# Fitting a minibinder to a cupin surface

The binder covers a patch of strands and loops on a cupin domain-containing protein from Actinomycetes. This surface mixes nonpolar side chains with exposed backbone and several acidic residues. The binder has 91 residues and meets it mainly with its second and third helices.

Target sequence: MTTEIKENSAPAIIFNGLTADSSGEVVQMIPGGANGDGAGIECGTTVLSESEDGRTVTGVWRCEPCDWAPMEIGERAEFFQVLEGSIVLCQDGGEPVEAGVGTSVYTPPGWVGTWRVPTRLRKSFVTFYPSA

Starting binder: MRRRRSSEDFFLAVFLYDILTALMRSRVEEIVKKYEGKSPFKVRLLRENERYILRQFERILSRASDDPEEAFEELMQLYNMFRSLVERNYQ

This is the structural model for those sequences.
């Protein structure tokens, strides 16, 4: 009889996004401007969980104030909730929509648009990458 | 006054661009090898930062003949930003 080794149950990931420790924050510069040719925008990600295959990432994201920037969602999906500040999203062909504190947003695969951050943004998020 | 913008100054800016590009790409590949299989997220972010900086290098070089000294300073500033990001984010 072959006994399979049972994986240990992974613990729940529990965090307060307003106070999550940013000591391990990964800082990134991303293209600004509606066409991606504007000044760089400083963002930071605190990763709280990353699946072994990299398909699920959970954490907190902050973004310094910026004017419009393109959003490159591609094949991934993301759910997020705004914790501080706001983000204005403008789907291609649509009207701008502001997401303030407490607002949840889901960007499905293939979403195309622009965004801006009027005041410093902090959001909790989970990002899903499709299976290979 | 603009007569001091010689072909030597422009050539030096092009030379600096080549060196910094090679140094950055080499450093990025070292880090990717260290983190692949450990954190796909950190590798994705590094590639995005690299792409952003390379795009800015090319933009600076495209106008370097107009003001080579400014181009030199901007190239160094961007490269120092890359080094700072790597030090903060990796190792």
């Amino acid at each position: 009889m072959t006994t399979e080794i049972k994986e240990n149950s992974a613990p729940a990931i529990i965090f307060n996004g307003l106070t999550a420790d940013s000591s391990g924050e990964v800082v990134q510069m991303i293209p600004g401007g509606a066409n991606g040719d504007g000044a760089g925008i400083e963002c930071g990600t605190t990763v709280l969980s990353e699946s072994e295959d990299g398909r699920t990432v959970t954490g907190v994201w902050r973004c310094e104030p910026c004017d419009w920037a393109p959003m490159e969602i591609g094949e991934r999906a993301e759910f997020f909730q705004v914790l501080e500040g706001s983000i204005v999203l403008c789907q291609d062909g649509g009207e701008p929509v502001e997401a303030g504190v407490g607002t949840s947003v889901y960007t499905p695969p293939g979403w195309v648009g622009t965004w801006r951050v009027p005041t410093r943004l902090r959001k909790s998020f989970v990002t899903f990458y499709p299976s290979a | 006054m603009r007569r001091r913008r010689s072909s030597e100054d422009f050539f030096l800016a092009v030379f600096l661009y080549d060196i910094l590009t090679a140094l950055m790409r080499s450093r990025v590949e070292e880090i990717v090898k260290k983190y692949e299989g450990k954190s796909p997220f950190k590798v994705r972010l590094l590639r995005e930062n690299e792409r952003y900086i390379l795009r800015q290098f090319e933009r600076i070089l495209s106008r370097a003949s107009d003001d080579p000294e400014e181009a030199f300073e901007e190239l160094m500033q961007l490269y120092n930003m890359f080094r700072s990001l790597v030090e903060r984010n990796y190792q």

Every structure here, and every verdict on whether binding rises, falls or holds, is computed rather than measured. Each round edits the working design, the best one so far, and is compared with it. Edited positions always belong to the binder.

## Round 1: N89K

N89, on helix 3, rests against the target's V26 and V27 and hydrogen-bonds to the V27 backbone. What does N89K do to binding?

It is predicted to weaken binding, so the starting design stays. The variant has no reliable pose. Lysine lacks asparagine's compact amide, which probably suits the exposed strand backbone.

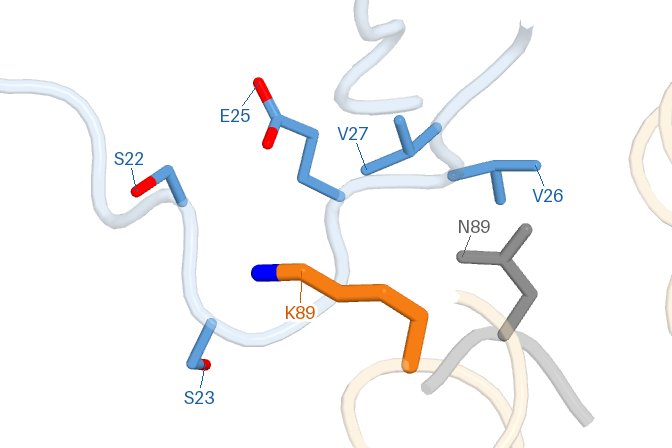
N89K near the target's E25, V26 and V27, with the old side chain gray, the new one orange and target residues blue. The close-ups each come from a single predicted structure, whose polar contacts are dashed; a bond that most other predictions lack is treated as absent in the text.

## Round 2: P40Q and N89W

P40, at the start of helix 2, lies against the target's G54, while N89 holds the V27 backbone. How would binding shift if the binder took on P40Q and N89W?

It would likely weaken sharply, and neither edit is kept. No dependable pose emerges. Losing proline's rigidity and asparagine's amide together may unsettle both ends of the interface.

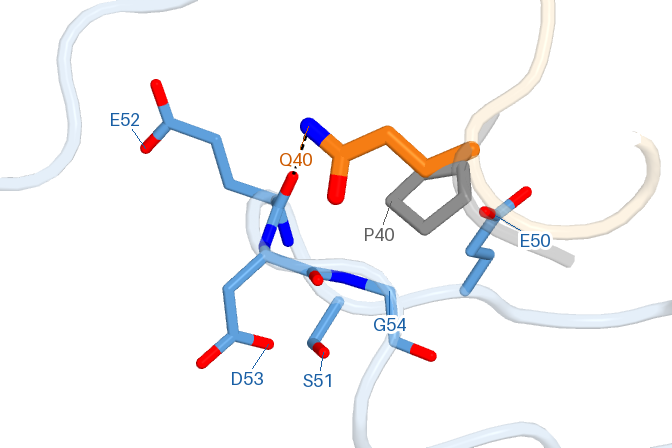
P40Q beside the target's E50 to G54.

## Round 3: E48S

E48, on helix 2, hydrogen-bonds to the target's Q28. Would E48S tighten or loosen the grip?

Tighten it, by prediction, and E48S enters the working design. Serine keeps the bond to Q28. The binder's P40 gains contact with target D53, and F41 with target E50, while R44 leaves target Y129. A short, neutral side chain may let the helix settle better on this acidic surface.

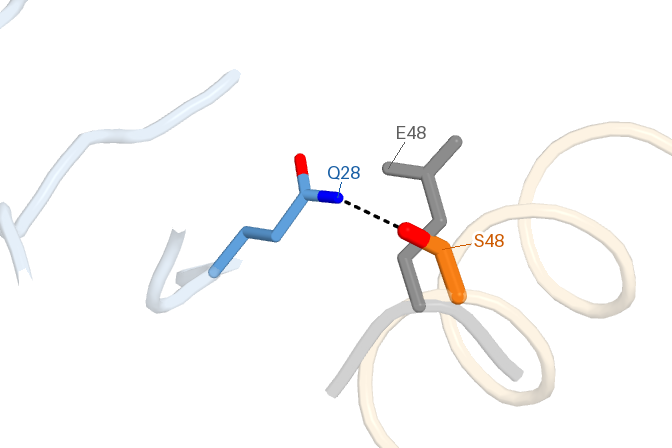
E48S and the target's Q28.

## Round 4: N89W

N89 still touches the target's V26 and V27 and bonds to the V27 backbone. What does N89W do to binding on its own?

It weakens predicted binding and is dropped. Tryptophan spreads across target G24 to V27, and the binder's Y90 reaches V26, but the backbone bond disappears and the binder's R88 leaves V27. Extra covered surface apparently cannot replace a well-placed amide.

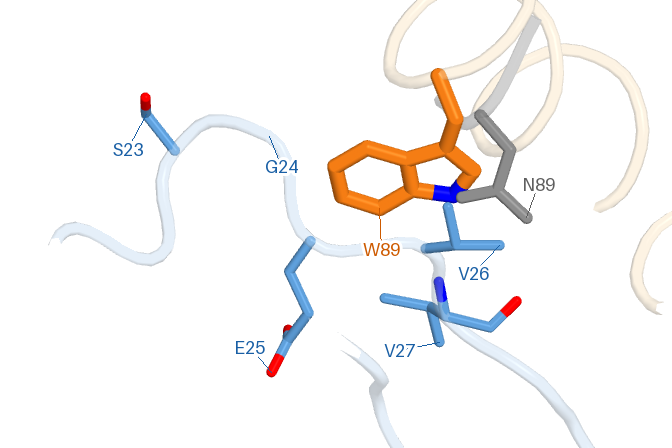
N89W along the target's S23 to V27.

## Round 5: Y52F and Q91G

Y52, on helix 2, now leans on the target's I30 and P31. Q91, the binder's terminal residue, has no lasting contact. How would binding shift with Y52F and Q91G?

It would probably strengthen, and both edits carry forward. F52 touches target M29 and G40 as well as I30 and P31, while G91 stays clear. A ring without a hydroxyl may fit this nonpolar patch better, though the edits are not tested separately.

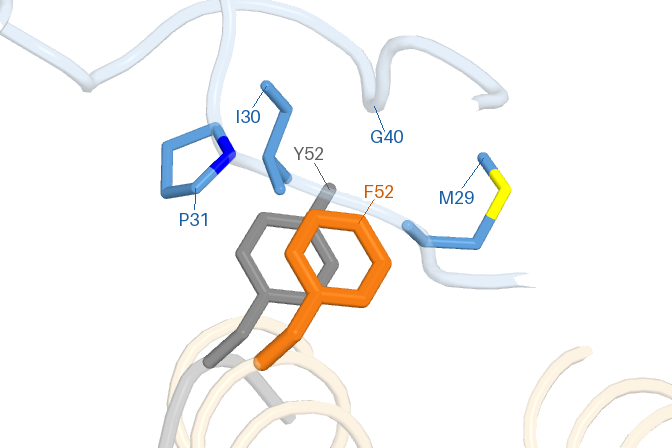
Y52F among the target's M29, I30, P31 and G40.

## Round 6: P40G and S48A

P40 sits against the target's D53 and G54, and S48 bonds to target Q28. Would P40G with S48A tighten or loosen the grip?

Loosen it, the model predicts, so both are discarded. G40 trades its packing for a backbone hydrogen bond to target E50, and A48 makes no stable contact. The binder's L45 gains target Q28, but F41 loses its packing against E50. Added flexibility, the missing hydroxyl or both could be responsible.

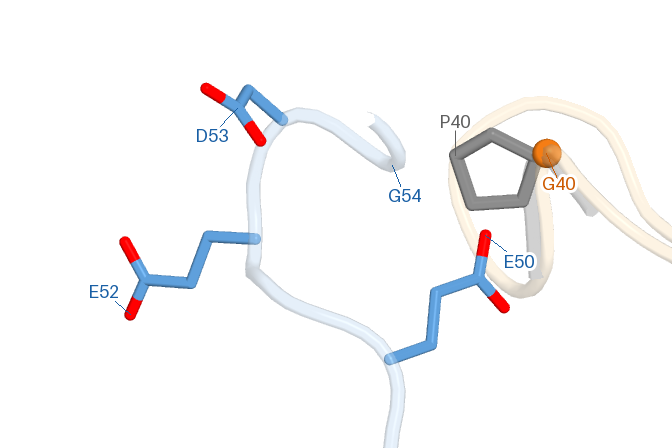
P40G near the target's E50, E52, D53 and G54.

## Round 7: F41I and N49E

On helix 2, F41 covers the target's T45, V47, E50 and V57, and its backbone bonds to E50. N49 touches target Q28 and bonds to the backbone of V27 and M29. What do F41I and N49E do to binding?

They strengthen modelled binding and join the working design. I41 keeps all but the T45 contact. E49 lies against Q28 and M29, retaining only the M29 backbone bond. The binder's L45 now packs and bonds with Q28 in place of S48, P40 reaches target E50, and R88 moves away from the target's like-charged R62. This resettling may explain the gain, but neither edit can claim it alone.

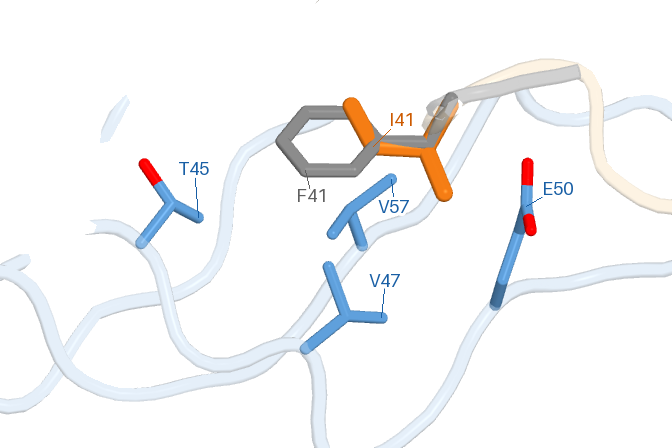
F41I against the target's T45, V47, E50 and V57.

## Round 8: R55K, L85K and Y90D

R55 has no regular target contact. On helix 3, L85 rests on the target's V27 and Y90 grazes V26. How would binding shift with R55K, L85K and Y90D?

It would likely weaken greatly, and the working design stands. The model cannot place this variant with confidence. Putting charges beside exposed valines is a plausible cause, though no edit is isolated.

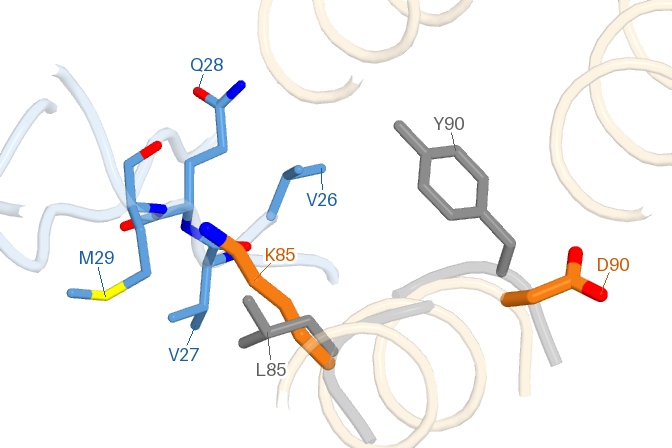
L85K and Y90D, overlaid on the earlier pose, near the target's V26 to M29.

## Round 9: R59K, L85M and N89V

R59, on helix 2, touches the target's D37. L85 meets target V27, and N89 touches V26 and bonds to the V27 backbone. Would R59K, L85M and N89V tighten or loosen the grip?

Loosen it considerably, by prediction, and none is kept. No trustworthy pose results. Valine's side chain cannot hydrogen-bond and is a poor helix former, making it a suspect, but the other edits may contribute.

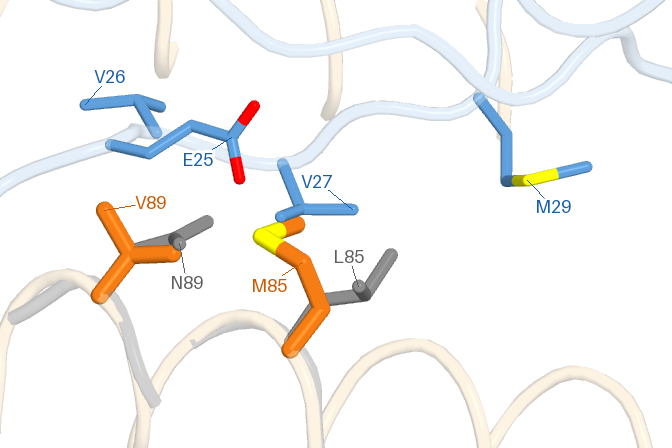
N89V and L85M, overlaid on the earlier pose, near the target's E25, V26, V27 and M29.

## Round 10: R44L and E49D

R44, on helix 2, only brushes the target's G54 and V57. E49 lies on target Q28 and M29 and bonds to the M29 backbone. What do R44L and E49D do to binding?

They weaken computed binding and are set aside. L44 just skims target R76. D49 touches and bonds to Q28 but loses M29. The shorter acid seems less able to engage the strand backbone, and removing a positive charge near an acidic surface may also cost something.

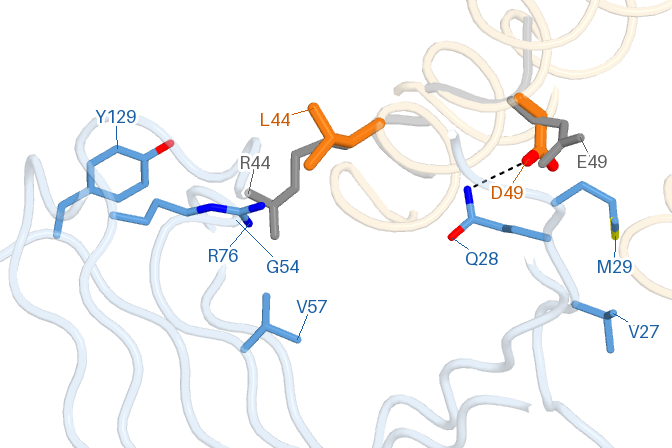
E49D and R44L with the target's V27 to M29, G54, V57 and R76.

## Round 11: R55K, L85I and N89L

R55 remains free of the target, while L85 and N89 both engage target V27, through packing and a backbone bond respectively. How would binding shift with R55K, L85I and N89L?

It would probably fall steeply, so the working design is unchanged. The pose is too uncertain to read. Leucine resembles asparagine in size but cannot supply its hydrogen bond, which fits the other losses at 89. The accompanying edits leave that explanation unproven.

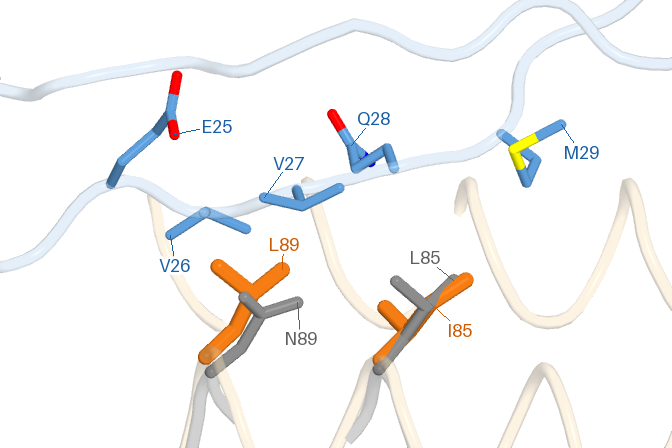
N89L and L85I, overlaid on the earlier pose, near the target's E25 to M29.

## Round 12: L45V

L45, on helix 2, nestles against the target's V26, Q28 and T45, and its backbone bonds to Q28. Would L45V tighten or loosen the grip?

Loosen it greatly, the model predicts, and the edit is not kept. There is no convincing pose to inspect. With the present neighbours, including the binder's I41 and E49, a shorter side chain may leave the centre of the interface underfilled.

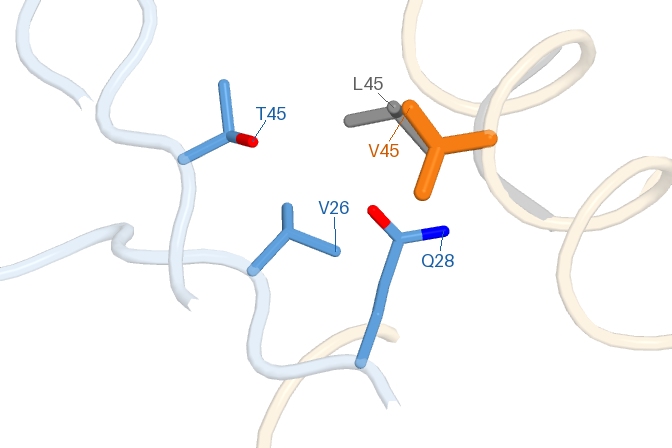
L45V, overlaid on the earlier pose, near the target's V26, Q28 and T45.

## Round 13: E30R, I41F and L78F

The binder's E30, on helix 1, and L78, on helix 3, have no persistent target contact. I41 touches the target's V47, E50 and V57. What do E30R, I41F and L78F do to binding?

They strengthen predicted binding, and all carry forward. F41 regains target T45 and keeps its backbone bond to E50, while the binder's L45 loses T45 and P40 loses E50. R30 and F78 stay off the target. The ring may fill its site better, but the other edits could act through charge or the binder's own packing.

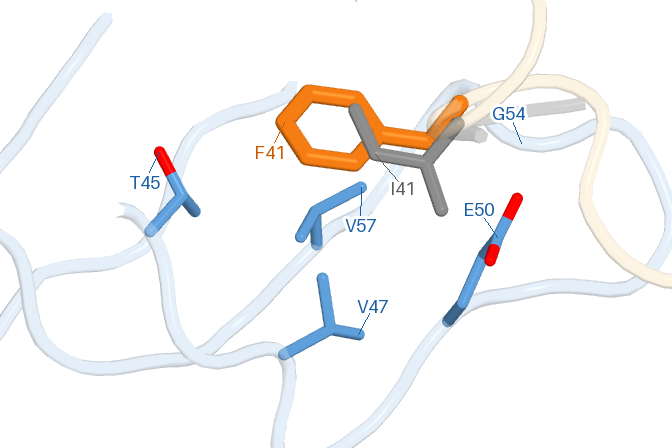
I41F against the target's T45, V47, E50 and V57.

## Round 14: D9Y, L45V and E49N

D9, on helix 1, has no steady partner on the target. L45 touches target V26 and Q28, and E49 touches Q28 and M29, bonding to the M29 backbone. How would binding shift with D9Y, L45V and E49N?

It would probably strengthen, and all three enter the working design. N49 again bonds to the backbone of V27 and M29. V45 keeps its packing but loses the backbone bond to Q28, and Y9 makes no contact. The binder's F41 extends to target V26 and S48 recovers Q28, although R88 loses target E25 and R44 nears the like-charged target R76.

Valine at 45 fares very differently than in round 12. The restored F41 and N49 may compensate for its smaller size, but this does not show that valine itself helps.

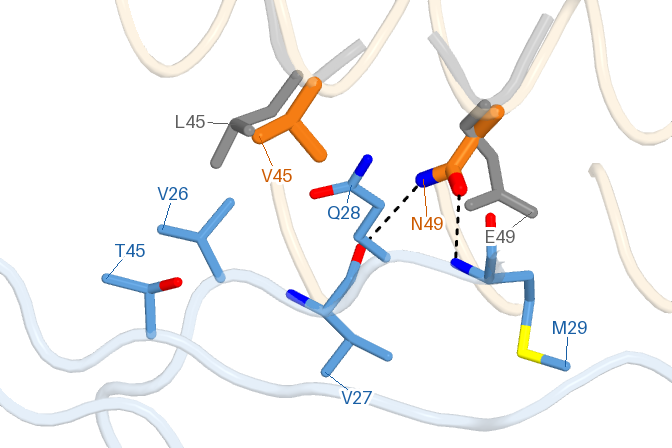
L45V and E49N with the target's V26 to M29 and T45.

## Round 15: N49Q and R59K

N49 bonds to the backbone of the target's V27 and M29. R59 rests on target D37 and bonds to its backbone. Would N49Q with R59K tighten or loosen the grip?

Loosen it, by prediction, so neither stays. Q49 touches Q28 and M29 but loses the V27 bond. K59 forms a salt bridge with D37 and bonds to the backbone of target N35 and G36. Elsewhere, the binder's F78 and R88 gain contacts, while F41, S48 and L85 lose some. The longer amide may shift the helix enough to outweigh those gains, though K59 could share the blame.

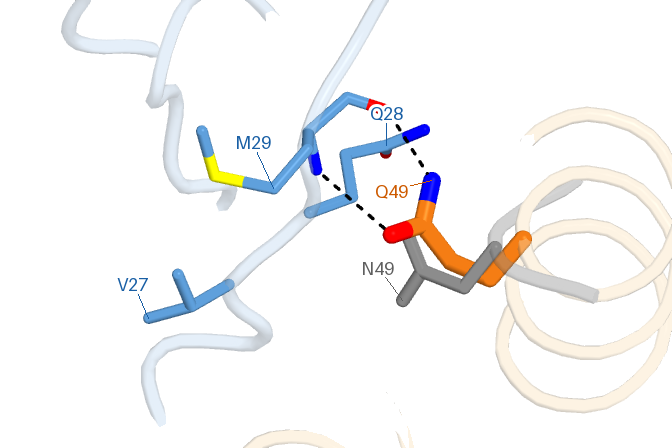
N49Q beside the target's V27, Q28 and M29.

## Round 16: F41W

F41 contacts the target's V26, T45, V47, E50 and V57. What does F41W do to binding?

It is expected to weaken binding and is dropped. W41 keeps T45, V47, V57 and the backbone bond to E50, but stops packing against V26 and E50. The binder's P40 picks up E50. The larger ring probably fits this site less snugly.

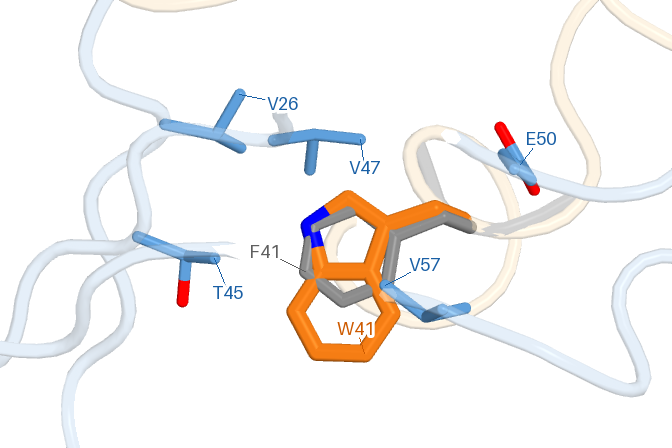
F41W among the target's V26, T45, V47, E50 and V57.

## Round 17: P40V, F41K and N49L

P40 lies on the target's D53 and G54, F41 fills the site around target V47, and N49 holds the backbone of target V27 and M29. How would binding shift with P40V, F41K and N49L?

It would likely weaken drastically, and the edits are rejected. The binder adopts a different pose in which none of the new residues keeps a stable contact. Placing a charge at a nonpolar site while removing the amide probably undoes the original fit.

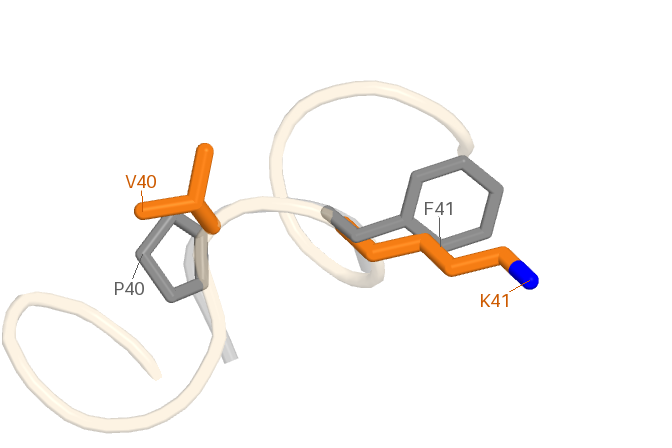
F41K and P40V, with the old binder overlaid on the new pose and no target residue close enough to draw.

## What this target wants from a binder

The best design overall comes from round 14 and differs from the start by D9Y, E30R, L45V, E48S, Y52F, L78F and Q91G. Its interface is confidently modelled, and its predicted binding is far better than the start's.

Final binder: MRRRRSSEYFFLAVFLYDILTALMRSRVERIVKKYEGKSPFKVRVLRSNERFILRQFERILSRASDDPEEAFEELMQFYNMFRSLVERNYG

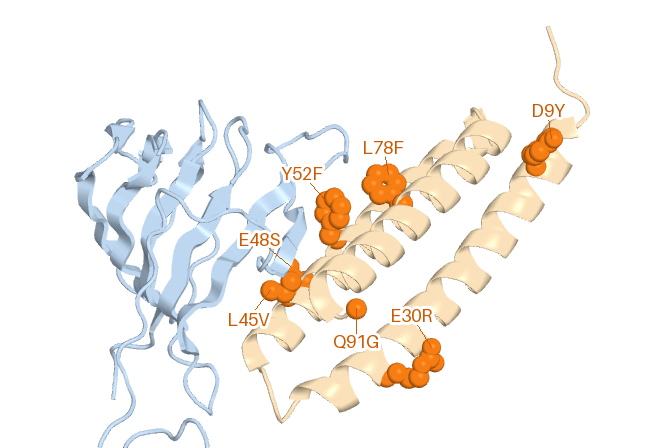
The final complex, with the target pale blue, the binder pale orange and side chains that differ from the start as orange spheres.

The predictions favor a binder that holds the target's V26 to M29 strand with short amides and surrounds them with nonpolar packing. Asparagine at binder position 89 bonds to the V27 backbone, and every variant replacing it fares worse. Asparagine at 49 bonds to both V27 and M29, although glutamate also serves in one improved combination. At 48, serine is favored over glutamate opposite target Q28.

Position 41 calls for a medium-sized hydrophobic group over target V47 and V57, with phenylalanine favored over tryptophan and isoleucine workable. The best design also has phenylalanine at 52 against target M29 to P31, and M81 and L85 over M29 and V27. Position 45 takes an aliphatic side chain suited to its neighbours. At the edges, P40 meets target D53 and G54, R59 holds D37, and R88 pairs with E42. The roles of positions 9, 30, 78 and 91 remain unresolved.

The predictions argue against replacing N89, enlarging F41, or shortening position 45 without checking its surroundings. More tentatively, since the evidence comes from combined edits, they discourage replacing P40 or L85 and putting charges on the nonpolar patches.